A tryptophan projects from a helix of the toxin RelG, from Actinomycetes, and is the most distinctive residue of the site examined here. It shares that helix with a methionine, a threonine and a glutamate, and the site extends onto a second helix, a strand and the N-terminal loop. The binder was a nanobody (VHH) of 122 residues.

The target sequence, which may be one domain of the toxin, was: MSELPWKVELTPGARRDLGRLPENVAWAAMTFVTERLPVNPYRIGKPLNDPYAHLRSARMGHYRVLYRIDEDRGAVYVVAIRPRSDVYGIH

The starting nanobody was: QVQLQESGGGLVQAGGSLRLSCAVSGSISGITIVGWYRQAPGKQREFVASISYLDLTIYRDSVKGRFTISRDNAKNTVYLQMNSLKPEDTAVYYCNAKKRVSRNSADADDYWGQGTQVTVSS

A model of the two together, with the target as the first chain:
């Protein structure tokens, strides 16, 4: 019997973000979200500063993946995939 | 332990359309990404399009807007709708499936089909 550690879901906004990425970045983002994020979402990223400490950020090259962890549901929700230079546009 | 069978290839005139199918069977639990690659004679195999179990899709830039990848979970089949075909799309098209090695690893094994020939005449 095998079990994935965490379910992954993407918001409509995160899906739109992925669709706007250049080919190589989009491929990296898909593999990151599909293969790496569900293994250990606490280790792969860090909480944002207040007042956004409920969100976490993981580095992916020149981009970052913004997500939150819902322990009650055993799920990780990806909310945005943004250039790292867009730090101040996070909500 | 995973079998992939491509179909739907053939000869078509430039500007035409084809739909490729990749039927996936066997031990399919743990498949995360299914995709299409192509190889023309004397060239390296190149990525075309892929779809994840989350229904995320990505495309090679040169096919974006012309090709659409989709899947039918009831039939365990992934499709590649190819529109506005050009002679440079001529190649053998291969289906690939990535299957997670274990539940606690990001590593995946690749499985490949035998390929289906697509020929676009000018």
């Amino acid at each position: 019997m095998s079990e994935l550690p965490w379910k992954v879901e993407l918001t409509p906004g995160a899906r739109r973000d992925l669709g706007r990425l250049p080919e190589n970045v989009a491929w990296a983002a898909m593999t990151f979200v599909t293969e790496r994020l569900p293994v250990n979402p606490y280790r792969i990223g860090k909480p944002l500063n207040d007042p956004y400490a409920h969100l976490r950020s993981a580095r992916m090259g020149h981009y970052r993946v913004l997500y939150r962890i819902d322990e009650d549901r055993g799920a990780v929700y990806v909310v945005a995939i943004r250039p790292r230079s867009d730090v101040y546009g996070i909500h | 332990q995973v079998q992939l069978q491509e179909s739907g290839g053939g000869l078509v005139q430039a500007g035409g359309s084809l739909r490729l199918s990749c039927a996936v069977s066997g031990s399919i639990s743990g498949i995360t990404i299914v995709g299409w690659y192509r190889q023309a004679p004397g060239k390296q195999r190149e990525f075309v399009a892929s779809i994840s179990y989350l229904d995320l899709t990505i495309y090679r830039d040169s096919v974006k807007g012309r090709f659409t990848i989709s899947r039918d979970n009831a039939k365990n089949t992934v499709y590649l709708q190819m529109n506005s075909l050009k002679p440079e799309d001529t190649a053998v098209y291969y289906c690939n499936a990535k299957k997670r090695v274990s539940r606690n690893s990001a590593d995946a094994d690749d499985y490949w089909g035998q390929g289906t020939q697509v020929t676009v005449s000018s």

Residues are numbered sequentially along each chain, not by an antibody scheme. All structures and binding effects below came from calculation, and none from experiment. Each mutant carried one replacement and was compared with the template, the best design up to that point, beginning with the starting nanobody.

## Mutant 1: Ala106Pro

With Ala106Pro in CDR3, the binder's engagement with the target was predicted to be impaired. The alanine had packed against target Glu35 and Arg36, whereas the proline only grazed them, and binder Thr32 lost its packing on target Thr34. Proline restricts the backbone, which may have kept this part of the loop from settling against the helix.

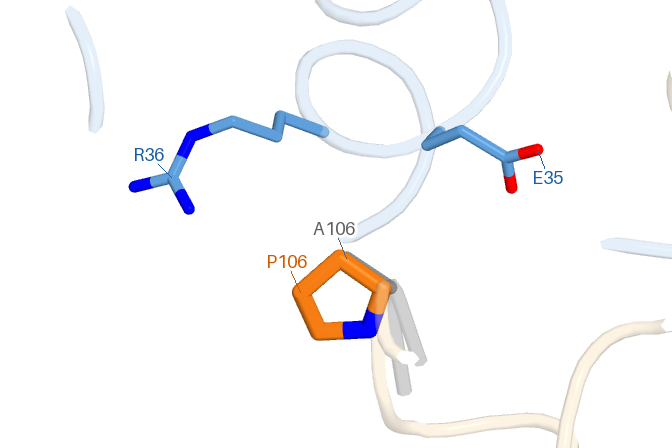
Ala106Pro beside target Glu35 and Arg36, with the old side chain in gray, the new one in orange and the target's residues in blue. Only one of the repeated predictions is pictured each time, with dashes for its possible hydrogen bonds; the description keeps to bonds found in a majority of the models.

## Mutant 2: Ser105Asn

When Ser105Asn was modeled in CDR3, the complex was destabilized. Both side chains merely brushed target Val39, so the local contacts offered no explanation. Elsewhere, binder Arg100 lost its hydrogen bond to the backbone of target Glu35 and binder Thr32 its packing on target Thr34, suggesting a shift in the loop.

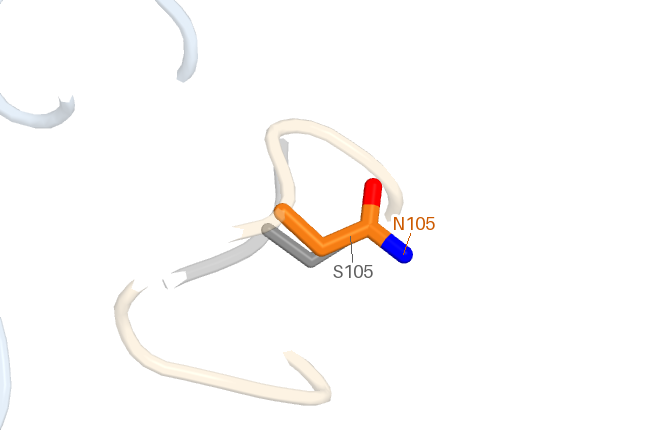
Ser105Asn, with no target residue close enough to be drawn.

## Mutant 3: Arg100Ser

Predicted binding with Arg100Ser worsened. This CDR3 arginine had packed on target Leu4, hydrogen-bonded to the backbone of Thr34 and Glu35, and formed a salt bridge with Glu35. With serine, the binder could not be placed reliably on the target. Backbone carbonyls at the end of a helix are good partners for a guanidinium group, and serine was presumably too short to reach them.

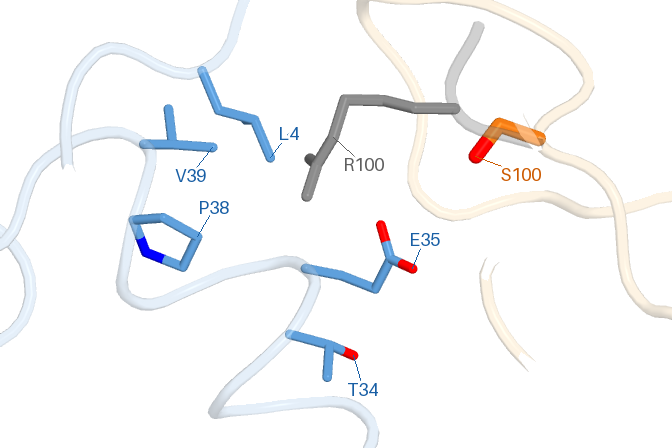
Arg100Ser with target Leu4, Thr34, Glu35, Pro38 and Val39.

## Mutant 4: Ser50Asp

Once the binder took on Ser50Asp in CDR2, its expected engagement was severely impaired. The serine had made only slight contact with target Met30, yet the aspartate left no dependable model of the complex. A carboxylate beside the nonpolar Met30 and Trp27 would probably have to shed water without gaining a charged partner.

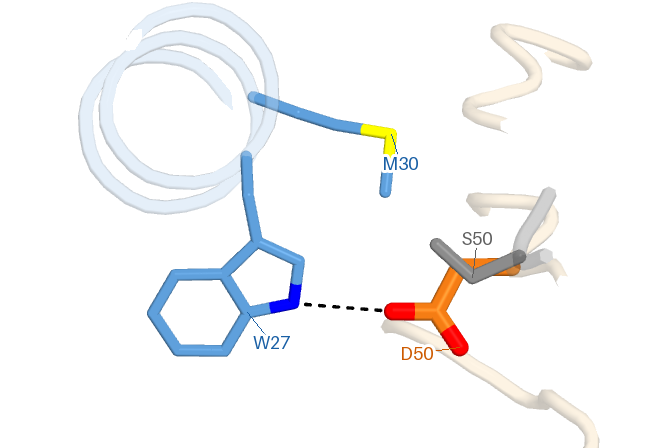
Ser50Asp with target Trp27 and Met30.

## Mutant 5: Ile58Tyr

Modeling Ile58Tyr in CDR2 greatly destabilized the complex. The isoleucine had rested on target Ala26, Trp27 and Met30, a hydrophobic patch spanning neighboring helical turns. No convincing arrangement emerged with tyrosine, whose long, rigid ring probably did not fit the available space.

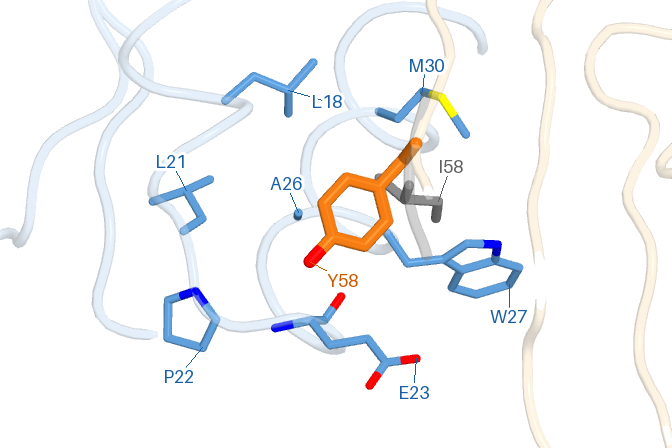
Ile58Tyr with target Leu18, Leu21, Pro22, Glu23, Ala26, Trp27 and Met30.

## Mutant 6: Ile58Met

Computed binding with Ile58Met also worsened sharply. The isoleucine's packing on target Ala26, Trp27 and Met30 gave way to an uncertain placement of the whole binder. Methionine is nonpolar and similar in volume, but longer and unbranched, so this patch appeared to select for shape as well as hydrophobicity.

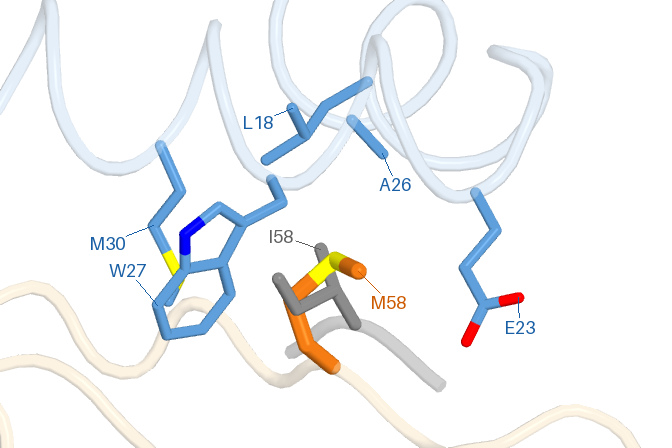
Ile58Met with target Leu18, Glu23, Ala26, Trp27 and Met30.

## Mutant 7: Thr32Ala

With Thr32Ala in CDR1, engagement was predicted to be impaired. The threonine had packed on target Thr34 and Glu35 and hydrogen-bonded to the latter, while alanine, lacking a hydroxyl, scarcely reached Glu35. Binder Arg60 lost its packing on target Glu23, Asp61 its backbone hydrogen bond to the same residue, and Arg100 its bond to the backbone of target Thr34. A new backbone hydrogen bond from binder Asp55 to target Arg15 evidently did not compensate. The threonine may have helped set the orientation of the whole nanobody.

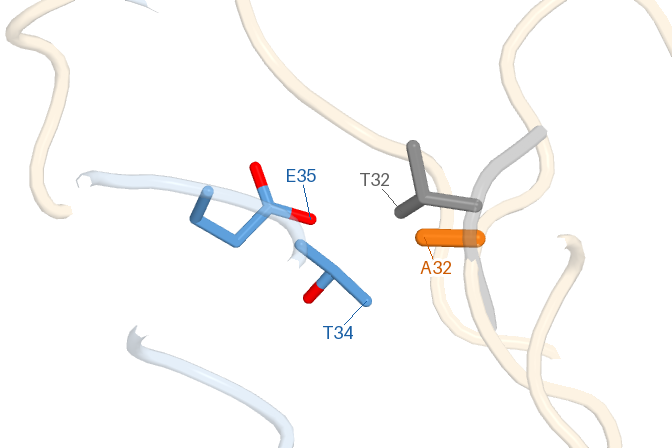
Thr32Ala with target Thr34 and Glu35.

## Mutant 8: Ile33Thr

When Ile33Thr was modeled in CDR1, the complex became less stable. The isoleucine's packing on target Met30 dwindled to a glancing contact, and binder Thr32 no longer packed on target Thr34. Threonine keeps the β-branch but is shorter and more polar, which likely made it a poorer cover for the methionine.

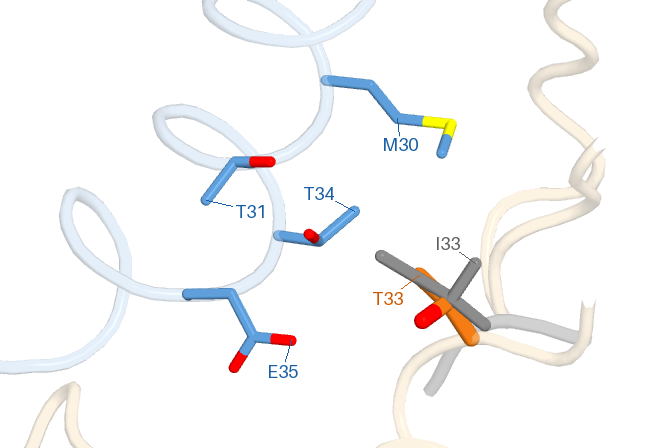
Ile33Thr with target Met30, Thr31, Thr34 and Glu35.

## Mutant 9: Arg103Pro

Predicted binding with Arg103Pro improved. The CDR3 arginine had packed on target Glu3 in the N-terminal loop, whereas proline lightly touched Leu4 and Pro5. Binder Thr32 again lost its packing on target Thr34, so that contact was apparently dispensable. The contacts did not account for the gain, although proline may have stiffened CDR3 in a useful conformation. This mutant became the template.

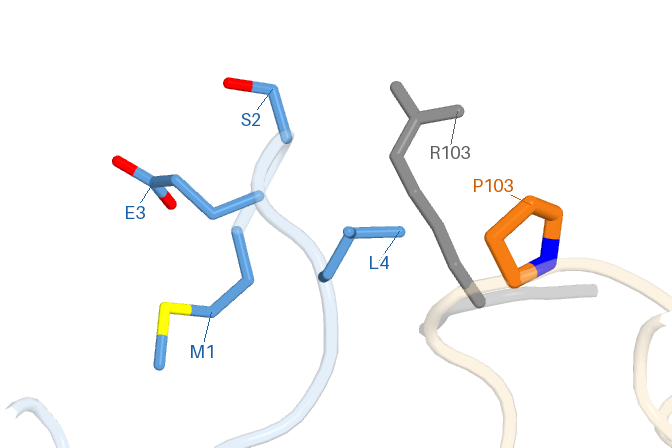
Arg103Pro with target Met1, Ser2, Glu3 and Leu4.

## Mutant 10: Tyr53Thr

After the binder took on Tyr53Thr in CDR2, its expected engagement was essentially preserved. The tyrosine had packed on target Thr34, which threonine hardly reached. Binder Ile33 also lost its packing on that residue, but binder Leu54 moved against it, and Arg100 traded its salt bridge with target Glu35 for packing. These changes seemed to balance, and the template kept its tyrosine.

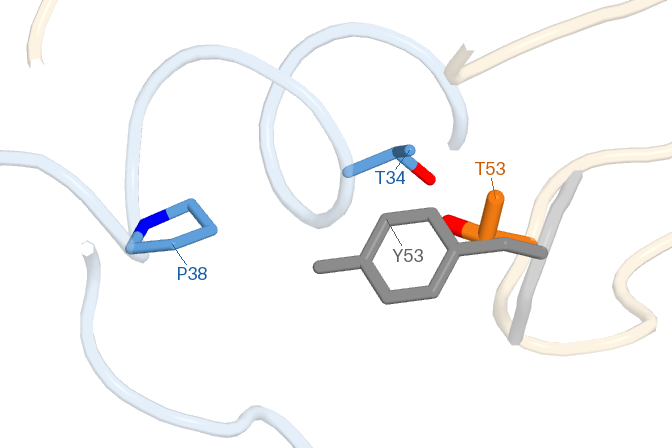
Tyr53Thr with target Thr34 and Pro38.

## Mutant 11: Leu56Glu

When Leu56Glu was modeled in CDR2, the complex was strongly destabilized. The leucine had nestled among target Leu10, Arg15, Leu18 and Met30, and with glutamate no trustworthy binding mode was found. Although Arg15 offered a positive charge, the pocket was mainly hydrocarbon, and the cost of burying a carboxylate probably dominated.

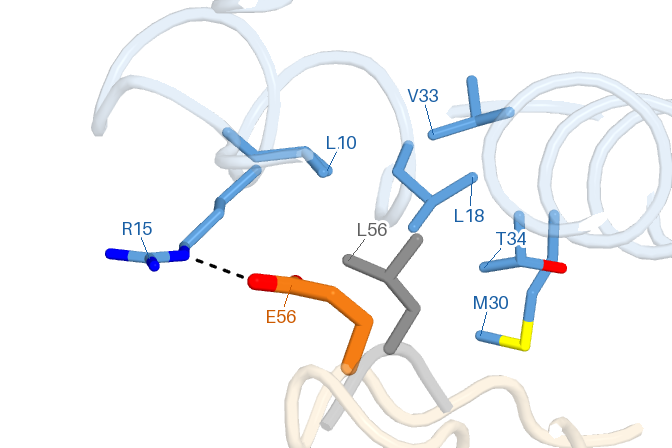
Leu56Glu with target Leu10, Arg15, Leu18, Met30, Val33 and Thr34.

## Mutant 12: Thr57Val

Computed binding with Thr57Val held about level. Neither side chain at this CDR2 position made persistent contact with the target. Neighboring side chains in a strand point to opposite faces, so this one probably faced away while binder residues 56 and 58 met the toxin. The replacement was not retained.

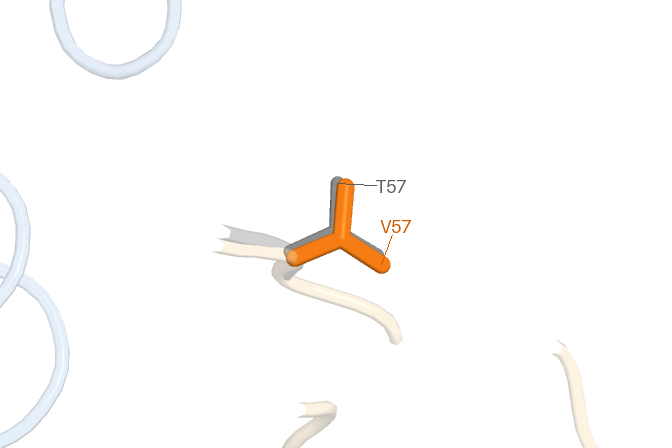
Thr57Val, with no target residue near enough to be shown.

## Mutant 13: Ser105Tyr

With Ser105Tyr in CDR3, engagement was predicted to be impaired. Like the serine, the tyrosine only skimmed target Val39, and the contacts left the decline unexplained. Since asparagine had also fared worse here, the loop may have preferred a small residue.

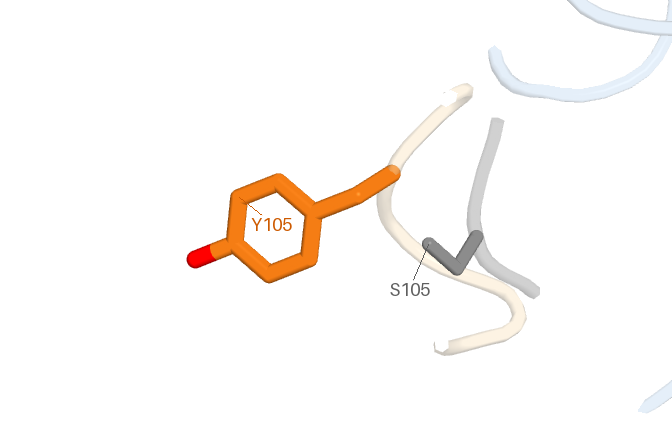
Ser105Tyr, with no target residue within drawing range.

## Mutant 14: Ile58Val

When Ile58Val was modeled, the complex was stabilized. Valine packed on target Ala26, Trp27 and Met30 just as isoleucine had, so the gain did not come from new partners. Taken with the tyrosine and methionine mutants, it suggested a shallow site in which a shorter β-branched side chain let CDR2 sit more comfortably. The new template carried Arg103Pro and Ile58Val.

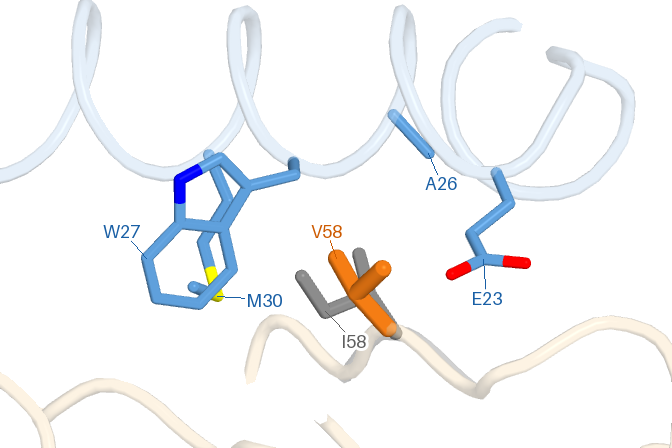
Ile58Val with target Glu23, Ala26, Trp27 and Met30.

## Mutant 15: Arg100Ser on the newer template

Predicted binding with Arg100Ser worsened greatly in this background. The arginine had hydrogen-bonded to the backbone of target Thr34 and Glu35 and had both packed and formed a salt bridge with Glu35. Serine kept no lasting contact. Binder Ser52 also lost its hydrogen bond to target Thr34, Leu56 its packing on target Val33, and Lys64 its bond to the backbone of target Gly19. Added packing of binder Thr32 on target Thr34 and binder Ile33 on target Trp27 did not offset this, implying that the arginine steadied the wider interface.

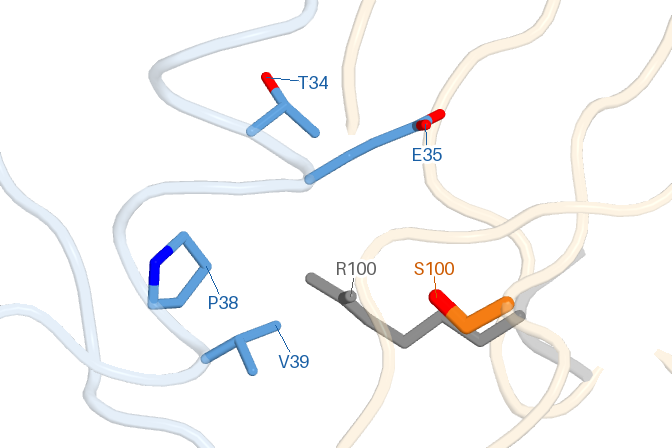
Arg100Ser with target Thr34, Glu35, Pro38 and Val39.

## Mutant 16: Ala108Val

When the binder took on Ala108Val in CDR3, its expected engagement was enhanced. Alanine had only grazed target Glu35, whereas the larger valine packed against it, plausibly along the nonpolar part of the side chain. Binder Arg100 gained packing on target Pro5, and binder Asn104 on target Leu4 and Pro5. The salt bridge between Arg100 and target Glu35 disappeared, suggesting that it mattered less than the arginine's backbone hydrogen bonds. Val108 joined Pro103 and Val58 in the template.

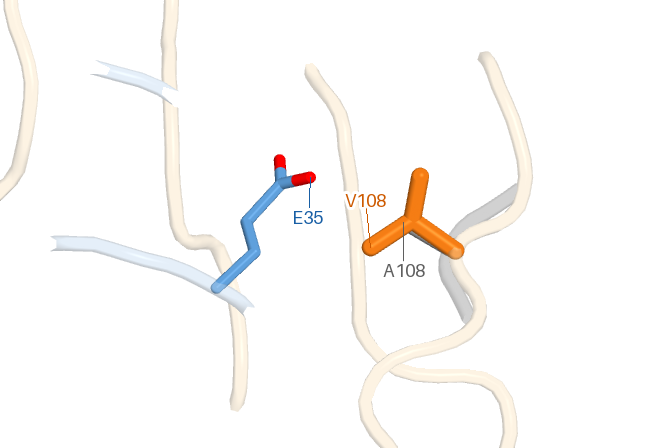
Ala108Val with target Glu35.

## Mutant 17: Arg100Asp

When Arg100Asp was modeled, the complex was severely destabilized. The arginine had packed on target Pro5 and Glu35 and hydrogen-bonded to the backbone of Thr34 and Glu35. With aspartate, the binder's position could not be established. Like serine, aspartate lacks the reach of arginine, and its negative charge was probably repelled by Glu35 and the backbone carbonyls.

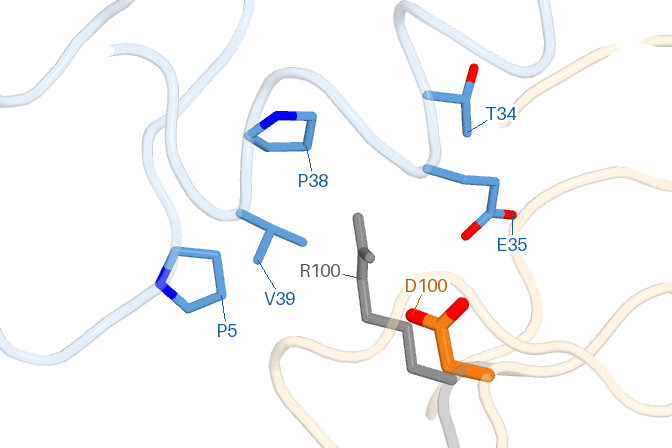
Arg100Asp with target Pro5, Thr34, Glu35, Pro38 and Val39.

## The resulting design and the preferences of the site

The best design overall was mutant 16, which combined Ile58Val, Arg103Pro and Ala108Val. It was predicted to bind far better than the starting nanobody, and its interface was modeled with confidence.

Its sequence was: QVQLQESGGGLVQAGGSLRLSCAVSGSISGITIVGWYRQAPGKQREFVASISYLDLTVYRDSVKGRFTISRDNAKNTVYLQMNSLKPEDTAVYYCNAKKRVSPNSADVDDYWGQGTQVTVSS

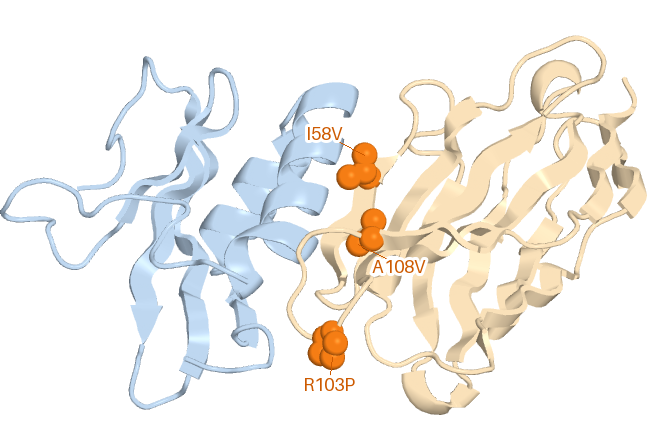
The whole final complex, with the target in pale blue, the binder in pale orange and the side chains that differ from the start as orange spheres.

The predictions favored closely fitted nonpolar side chains around target Trp27 and Met30. Binder Leu56 filled the pocket lined by target Leu10, Arg15, Leu18, Met30 and Val33, binder Ile33 covered Met30, and position 58 was best served by a compact valine. Binder Phe47, Ser50 and Lys98 lay against the tryptophan, although of these only the serine was varied.

Around target Thr34 and Glu35, the predictions favored hydrogen-bond donors: a long arginine at binder position 100 to reach the backbone, and a threonine at 32 to engage the glutamate. In the rest of CDR3 they preferred proline at 103, small residues at 105 and 106, and valine at 108. Positions 53 and 57 each tolerated the one alternative tried. The changes most strongly disfavored were acidic residues at binder positions 50 and 56, longer or bulkier side chains at 58, and loss of the arginine at 100.